The target is a type II toxin-antitoxin system RelE/ParE family toxin from Bacteroides.

Target sequence: MGIIWDYEALDDLEDILCYIEVQFSMKEARLFRQQIVHVTRNLCEFPFLGKVEPLLEDFKEMELRSIPVDRLCKLIYAVMNDNVFIIALWDTRRNPKTLEQESKGRLR

Starting nanobody, numbered sequentially along the chain: QVQLQESGGGLVQAGDSLRLSCAASGRTDSLNAMGWFRQAPGKEREFVAGIDLDLDAPHYADFVKGRFTISRDNVKNTVYLQMNSLKPEDTAVYYCAAKTRFRRGRPEENYEYWGQGTQVTVSS

This is the structural model for those sequences.
């Protein structure tokens, strides 16, 4: 099973990494990036490890799942055609409604 | 402190394929991403494809439309651009680029290291 990153999800990751680099260090940012690598590899073996995301349950075009990564974010993904599609990384400090609207907008 | 060496350019016919290579040397353990840009005569340099070196996550400009594939050799700091179904519009100098920092902005603003470029010419 493969991993496919939406460009905007990579952009989300860059934002989080920039935040960590500024607030803590490049070392901490690289460690977080390695956590993302580990989580996404686990999803290749166990694609249903994340739960159905409650804020996105009404999106009927596909089943959207989430899995937490550290205290800083949730990774939003879908399983389709034997691939894990990474849709977004939600900064858990942001407004849930804004994150919901942005994520649904990427899927149209 | 990072040097980039492109190879694989040339003259081909429309519909042909070509594979570009870029080898990184020097202090490569700090690189976060590598990618490809191109510049056609009279045009500004534009992003083609990039790859995150830890995630192995490729990203493509819209005009690529599945014709090009970026990949890398995990043992060497080398990235490749496989270009299929080439069109005369793909004629350009192709540049390899690399970055070490996490920044938001246009792709060309985020890349710190650049190769010398390799010419790709696609005739009709």
């Amino acid at each position: 099973m493969g991993i496919i990153w939406d460009y905007e999800a990579l952009d989300d990751l860059e934002d989080i990494l920039c935040y960590i680099e500024v607030q803590f260090s490049m070392k901490e940012a690289r460690l977080f990036r390695q956590q993302i690598v580990h989580v996404t590899r686990n999803l290749c073996e166990f694609p249903f490890l994340g739960k159905v995301e409650p804020l996105l349950e009404d999106f009927k075009e596909m089943e959207l799942r989430s899995i937490p990564v550290d205290r800083l974010c949730k990774l939003i993904y879908a399983v389709m055609n034997d691939n894990v599609f990474i849709i977004a990384l939600w900064d858990t400090r942001r407004n849930p409604k804004t994150l919901e609207q942005e994520s649904k907008g990427r899927l149209r | 402190q990072v040097q980039l060496q492109e190879s694989g350019g040339g003259l081909v016919q429309a519909g042909d394929s070509l594979r570009l290579s870029c080898a990184a040397s020097g202090r490569t353990d700090s690189l976060n991403a590598m990618g490809w840009f191109r510049q056609a005569p009279g045009k500004e340099r534009e992003f083609v494809a990039g790859i995150d070196l830890d995630l192995d996550a490729p990203h493509y400009a819209d005009f690529v439309k599945g014709r090009f594939t970026i990949s890398r050799d995990n043992v060497k700091n080398t990235v490749y651009l496989q270009m299929n179904s080439l069109k005369p519009e793909d004629t350009a100098v192709y540049y390899c680029a690399a970055k070490t920092r996490f920044r938001r902005g246009r792709p060309e603003e985020n890349y710190e290291y650049w190769g010398q470029g390799t010419q790709v010419t696609v005739s009709s």

All the structures and outcomes here come from a prediction model, and real binding may differ.

We begin in the nanobody's CDR1, changing asparagine 32 to histidine, and the replacement is predicted to be neutral. Asn32 rests against the target's Arg33 and forms hydrogen bonds with it, including through the backbone. Histidine, also a polar side chain of moderate size, does the same. The starting design remains the current lead.

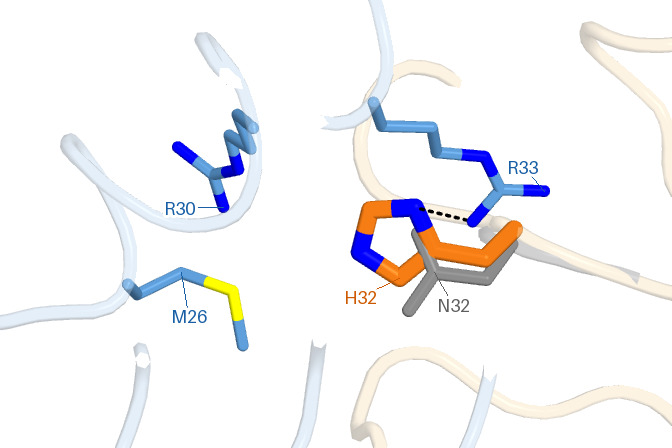
Asparagine 32 to histidine near the target's Met26, Arg30 and Arg33, with the old side chain in gray, the new one in orange and target residues in blue. These views use one predicted model apiece and draw its polar contacts as dashes; the text follows the consensus of the predictions, so the two can differ.

The second trial changes arginine 101 to glycine, in CDR3, and predicted binding is much weaker. The arginine forms a salt bridge with the target's Glu21; with glycine, the model cannot place the nanobody reliably. Both the missing charge and a floppier loop could contribute. We keep the arginine.

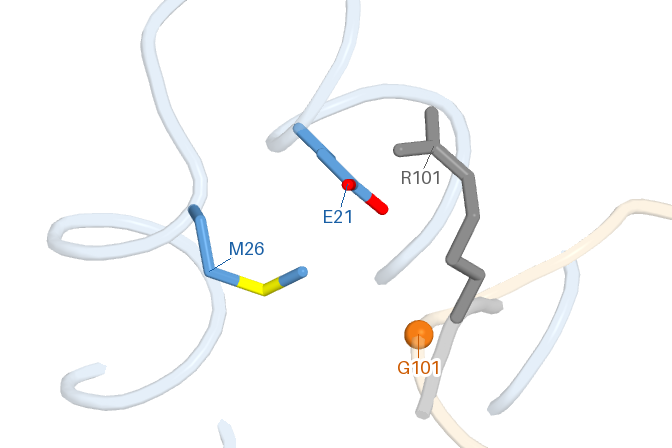
Arginine 101 to glycine, with the target's Glu21 and Met26.

In CDR2 we try alanine 57 to proline, which scores far below the current lead. The alanine's methyl group sits against the target's Trp5 and Leu10, while the variant has no dependable binding position. Proline restricts the backbone and may distort the loop at this hydrophobic patch, so alanine stays.

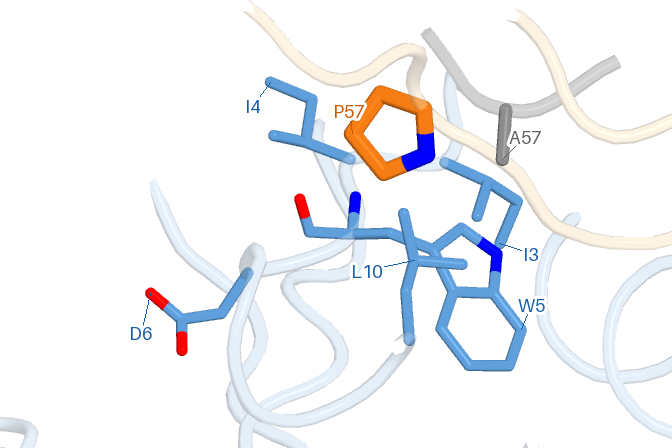
Alanine 57 to proline, overlaid on the earlier design's pose, with target residues including Trp5 and Leu10.

Also in CDR2, aspartate 52 to tyrosine is predicted to be beneficial. The aspartate's salt bridge with the target's Arg33 gives way to a ring lying against the target's Leu10 and Glu14. The nanobody's Asn32 loses some of its hold on Arg33, and its Asp54 loses a hydrogen bond to the target's Gln34. Covering the helix surface with an aromatic ring appears to be worth more than those losses. This design becomes the current lead.

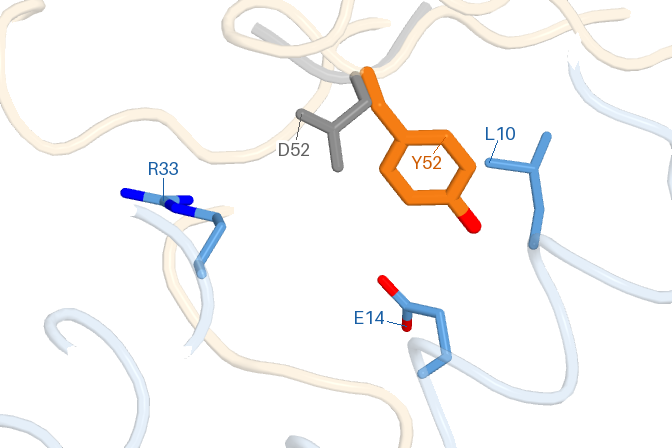
Aspartate 52 to tyrosine, with the target's Leu10, Glu14 and Arg33.

Now we change phenylalanine 102 to glutamine, in CDR3. By the model, this variant is far less likely to bind. The phenyl ring nestles among the target's Leu17, Glu21, Met26, Ala29, Arg30 and Arg33, and with glutamine no trustworthy complex emerges. A flexible, polar side chain is probably a poor substitute for a ring that buries so much nonpolar surface. The phenylalanine is retained.

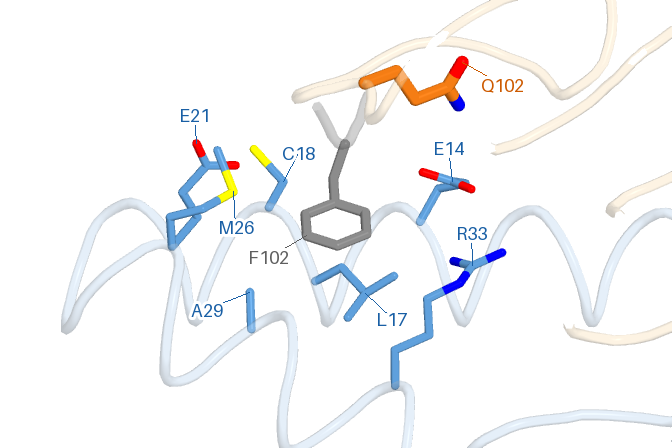
Phenylalanine 102 to glutamine, with target residues including Leu17, Met26, Ala29 and Arg33.

Back in CDR2, aspartate 54 to alanine is predicted to bind much more tightly. The aspartate forms a salt bridge with the target's Arg33, whereas alanine simply leans against that residue. Why would giving up a salt bridge help? A charged group pays to shed its water at an interface, and the pairing here may not repay that cost. Ala54 joins Tyr52 in the current lead.

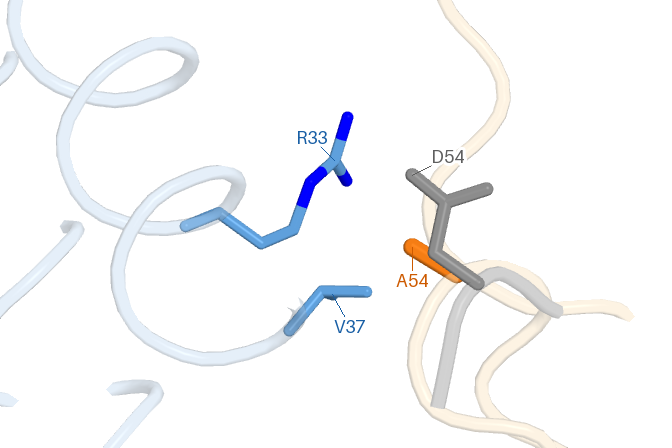
Aspartate 54 to alanine, with the target's Arg33 and Val37.

The next replacement, glycine 105 to isoleucine in CDR3, scores below the current lead. Glycine only grazes the target's Asp11 and Asp15, and isoleucine finds no lasting partner. The nanobody's Arg103 gains a salt bridge to the target's Asp11 and contact with Glu14, but its Phe102 parts from the target's Arg33. A branched side chain may force the loop into a less suitable shape. We stay with glycine.

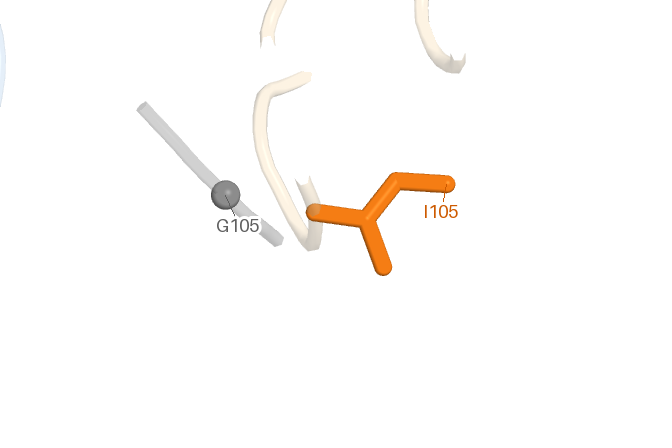
Glycine 105 to isoleucine, with the old binder overlaid on the new pose.

Further along CDR3, proline 107 to asparagine leaves predicted binding about the same. Proline touches the target's Tyr7, while asparagine makes no consistent contact. The nanobody shifts: its Tyr52 gains a hydrogen bond to the target's Asp11, while its Asn32 loses hydrogen bonds to the target's Glu14 and Arg33, and its Ala54 leaves Arg33. Gains and losses seem to cancel, and the current lead stands.

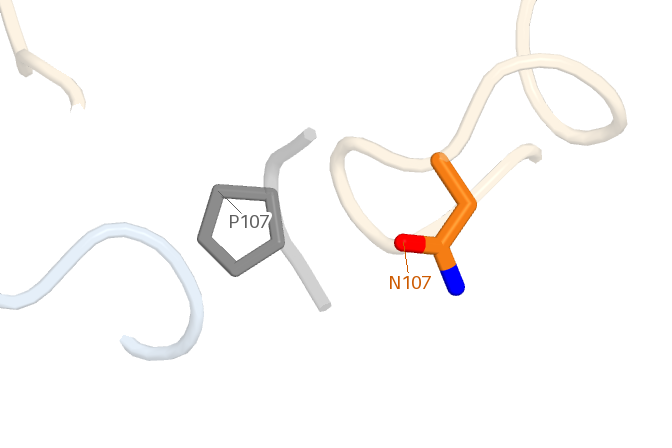
Proline 107 to asparagine, with the old binder superimposed on the new pose.

In CDR1, leucine 31 to glutamate is predicted to be strongly deleterious. Leucine merely brushes the target's Arg33, yet the variant cannot be positioned with confidence. So light a contact does not explain the result; perhaps leucine supports the loop itself. It stays in place.

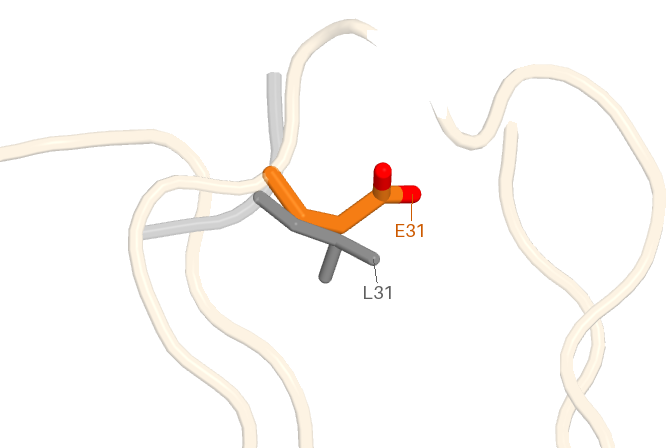
Leucine 31 to glutamate, in close-up.

We return to CDR3 for phenylalanine 102 to arginine, and predicted binding is weaker. In the current lead, the ring is surrounded by the target's Leu17, Cys18, Glu21, Met26, Ala29, Arg30 and Arg33. Arginine holds on to none of them, not even the acidic Glu21. The nanobody shifts, and its Tyr52 trades the target's Glu14 for Tyr7. As with glutamine, a polar side chain seems ill suited to this site, and we set the variant aside.

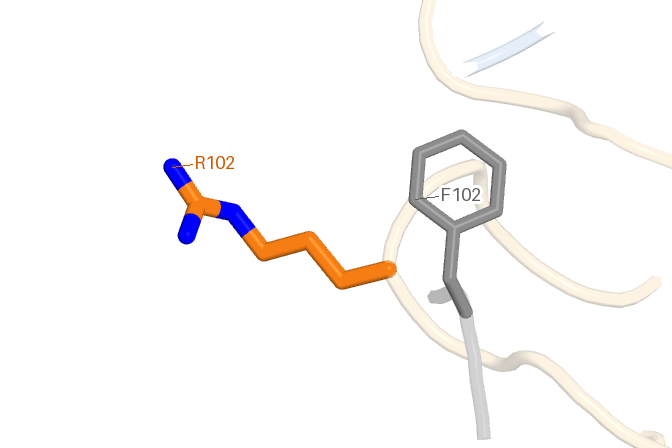
Phenylalanine 102 to arginine, with the old binder laid over the new pose.

The following trial combines leucine 55 to phenylalanine and alanine 57 to valine in CDR2 with arginine 106 to isoleucine in CDR3. Together they score far below the current lead. Leu55 lies against the target's Trp5 and Leu13, Ala57 also meets Trp5, and Arg106 lightly contacts the target's Tyr7 and Asp11. The variant yields no reliable pose. Larger side chains may crowd Trp5, but we cannot single out any replacement, and none is kept.

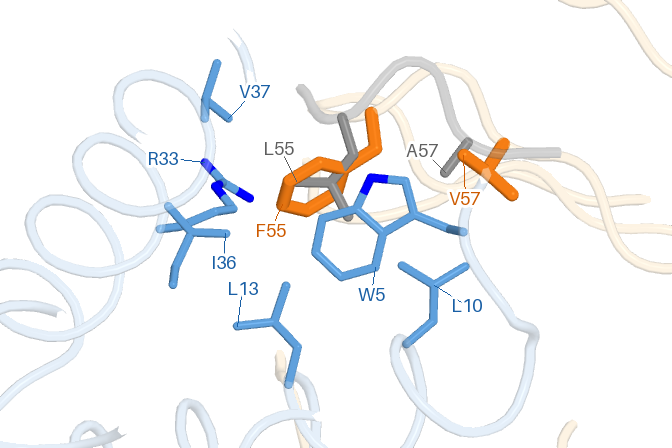
Leucine 55 to phenylalanine and alanine 57 to valine, with target residues including Trp5, Leu10 and Leu13.

Next is leucine 55 to lysine, alone, which the model finds much less likely to bind. Leucine's fit against the target's Trp5 and Leu13 is replaced by an uncertain placement of the whole nanobody. Lysine would bring a charge into a greasy patch, a plausible reason for the drop. Leucine remains.

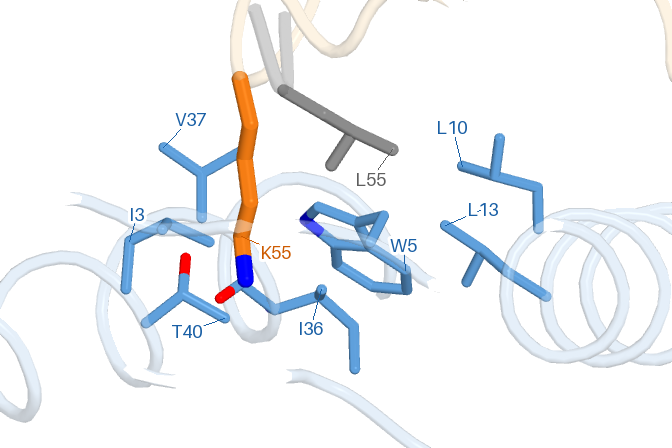
Leucine 55 to lysine, overlaid on the earlier design's pose, with target residues including Trp5, Leu13 and Ile36.

Nearby, alanine 57 to threonine is predicted to bind much more weakly. Alanine touches the target's Trp5, whereas threonine touches Leu10, and the pose moves. The nanobody's Asn32 loses its hydrogen bonds to the target's Glu14 and Arg33, and its Asp29 comes close to the like-charged Glu21 of the target. Taken with the proline result, this suggests there is little room beyond a methyl group. Alanine is kept.

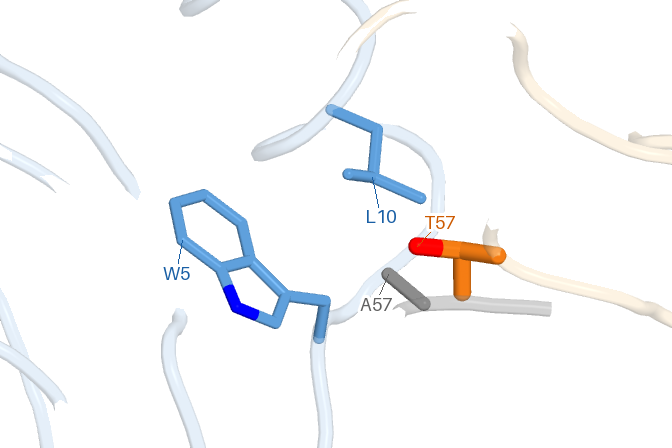
Alanine 57 to threonine, with the target's Trp5 and Leu10.

Now all three loops change: asparagine 32 to lysine, leucine 55 to valine and glutamate 108 to tyrosine. The combination is predicted to be strongly deleterious. Lysine swaps asparagine's hydrogen bonds with the target's Glu14 and Arg33 for a salt bridge to Glu14. Valine still reaches the target's Trp5 and Leu13, but tyrosine loses glutamate's hydrogen bond to the target's Tyr7. In the shifted pose, the nanobody's Tyr52 and Lys99 let go of Glu14, and its Phe102 leaves the target's Leu17. The new lysine may compete for Glu14, though the three effects cannot be separated. The current lead is unchanged.

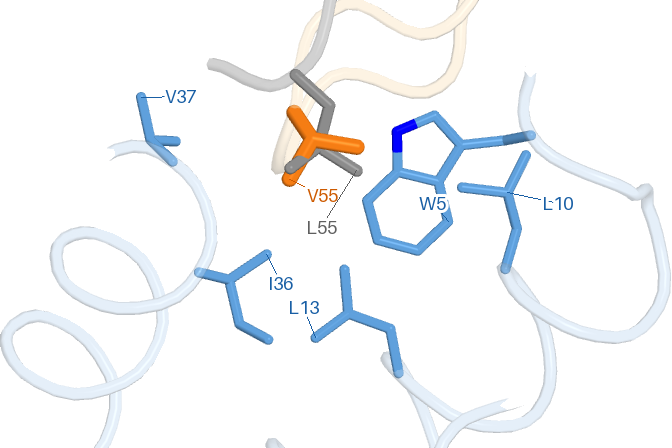
Leucine 55 to valine, with target residues including Trp5 and Leu13.

In CDR1 we then try asparagine 32 to arginine, and predicted binding is far weaker. Asparagine links the target's acidic Glu14 and basic Arg33 through hydrogen bonds; with arginine, the model settles on no convincing complex. A long, positive side chain may crowd the site and repel Arg33, which would fit the earlier tolerance of the shorter, mostly neutral histidine. We keep asparagine.

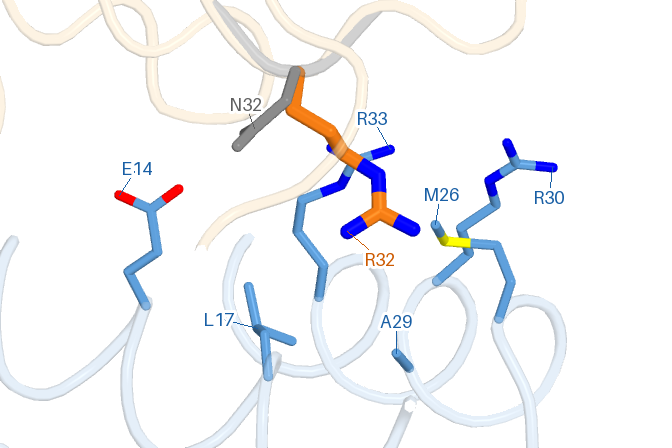
Asparagine 32 to arginine, overlaid on the earlier design's pose, with target residues including Glu14 and Arg33.

Another trial joins aspartate 56 to glutamate in CDR2 with proline 107 to asparagine and glutamate 112 to aspartate in CDR3. This design scores above the current lead. None of the new side chains contacts the target consistently, and proline's contact with the target's Tyr7 is gone. Elsewhere, the nanobody's Arg104 settles against the target's Asp11 and the backbone of its Gly105 hydrogen-bonds to that same residue, while its Phe102 loses touch with the target's Arg33. The benefit may come indirectly from loop shape. Asn107 alone was neutral, and no single replacement can take the credit. All three enter the current lead.

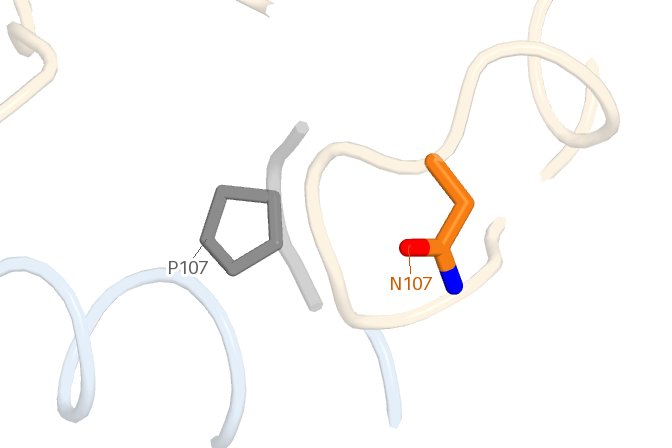
Proline 107 to asparagine, with the old binder placed over the new pose.

In CDR3, arginine 104 to asparagine is far less likely to bind, by the model. The arginine forms salt bridges with the target's Asp11, Asp12 and Asp15. With asparagine, the nanobody adopts a different pose altogether, putting this residue against the target's Phe59 and Arg108. Positive charge at the acidic cluster appears to help fix where the nanobody sits, and the arginine stays.

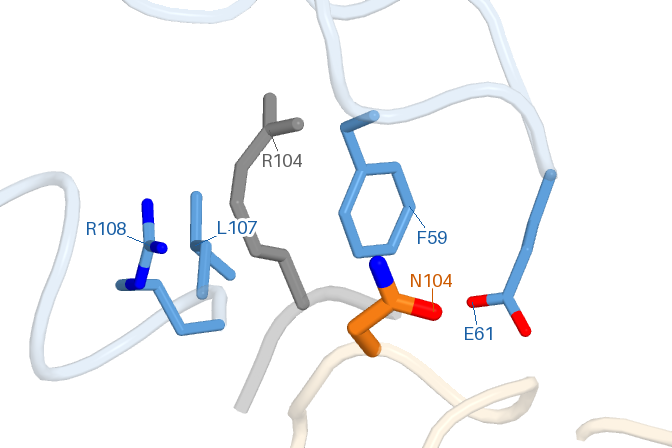
Arginine 104 to asparagine, with the old binder overlaid on the new pose and the target's Phe59, Glu61, Leu107 and Arg108.

We next combine alanine 54 to threonine in CDR2 with phenylalanine 102 to leucine and arginine 104 to serine in CDR3. The variant is predicted to bind much more weakly, and has no dependable pose. The replacements alter the small side chain against the target's Arg33, the ring beside its Leu17 and Met26, and the charge facing its aspartates. Losing Arg104 could be enough, judging by the previous trial, but the contributions are not isolated. None is adopted.

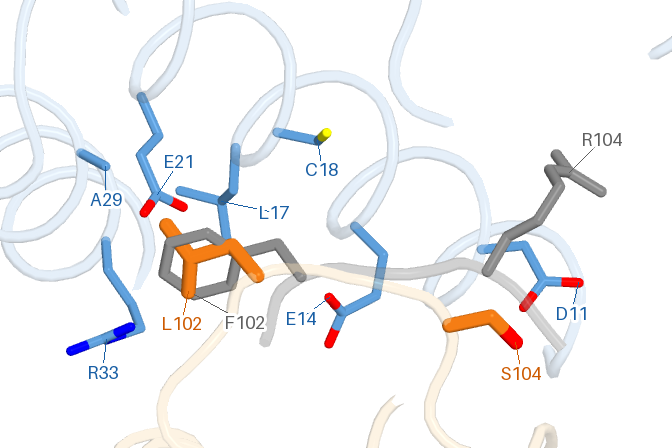
Phenylalanine 102 to leucine and arginine 104 to serine, with target residues including Asp11, Leu17 and Ala29.

The best design overall therefore carries Tyr52, Ala54, Glu56, Asn107 and Asp112. It scores far above the starting nanobody, and its interface is predicted with confidence.

Final sequence: QVQLQESGGGLVQAGDSLRLSCAASGRTDSLNAMGWFRQAPGKEREFVAGIYLALEAPHYADFVKGRFTISRDNVKNTVYLQMNSLKPEDTAVYYCAAKTRFRRGRNEENYDYWGQGTQVTVSS

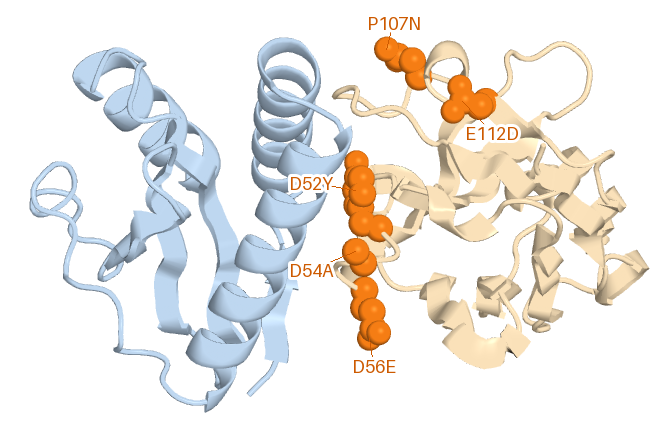
The whole final complex, with the target in pale blue, the nanobody in pale orange and side chains that differ from the start as orange spheres.

So what does this target want? On its nonpolar surfaces, the predictions favor well-fitted hydrophobic side chains from the nanobody: Phe102 among the target's Leu17, Met26 and Ala29, Tyr52 over its Leu10 and Glu14, and Leu55 with the small Ala57 at its Trp5. At the acidic residues they favor positive charge, above all the nanobody's Arg104 at the target's Asp11, Asp12 and Asp15, accompanied by Arg106 at Asp11 and Lys99 at Glu14. Beside the target's Arg33, they favor alanine over aspartate at nanobody position 54, and a compact hydrogen-bonding residue at 32.

In the nanobody, the predictions argue against polar side chains at 102, lysine at 55, arginine at 32, proline or threonine at 57 and loss of the charge at 104. They also favor leaving Leu31, Arg101 and Gly105 alone, although the reasons there are less certain and may involve the shape of the loops.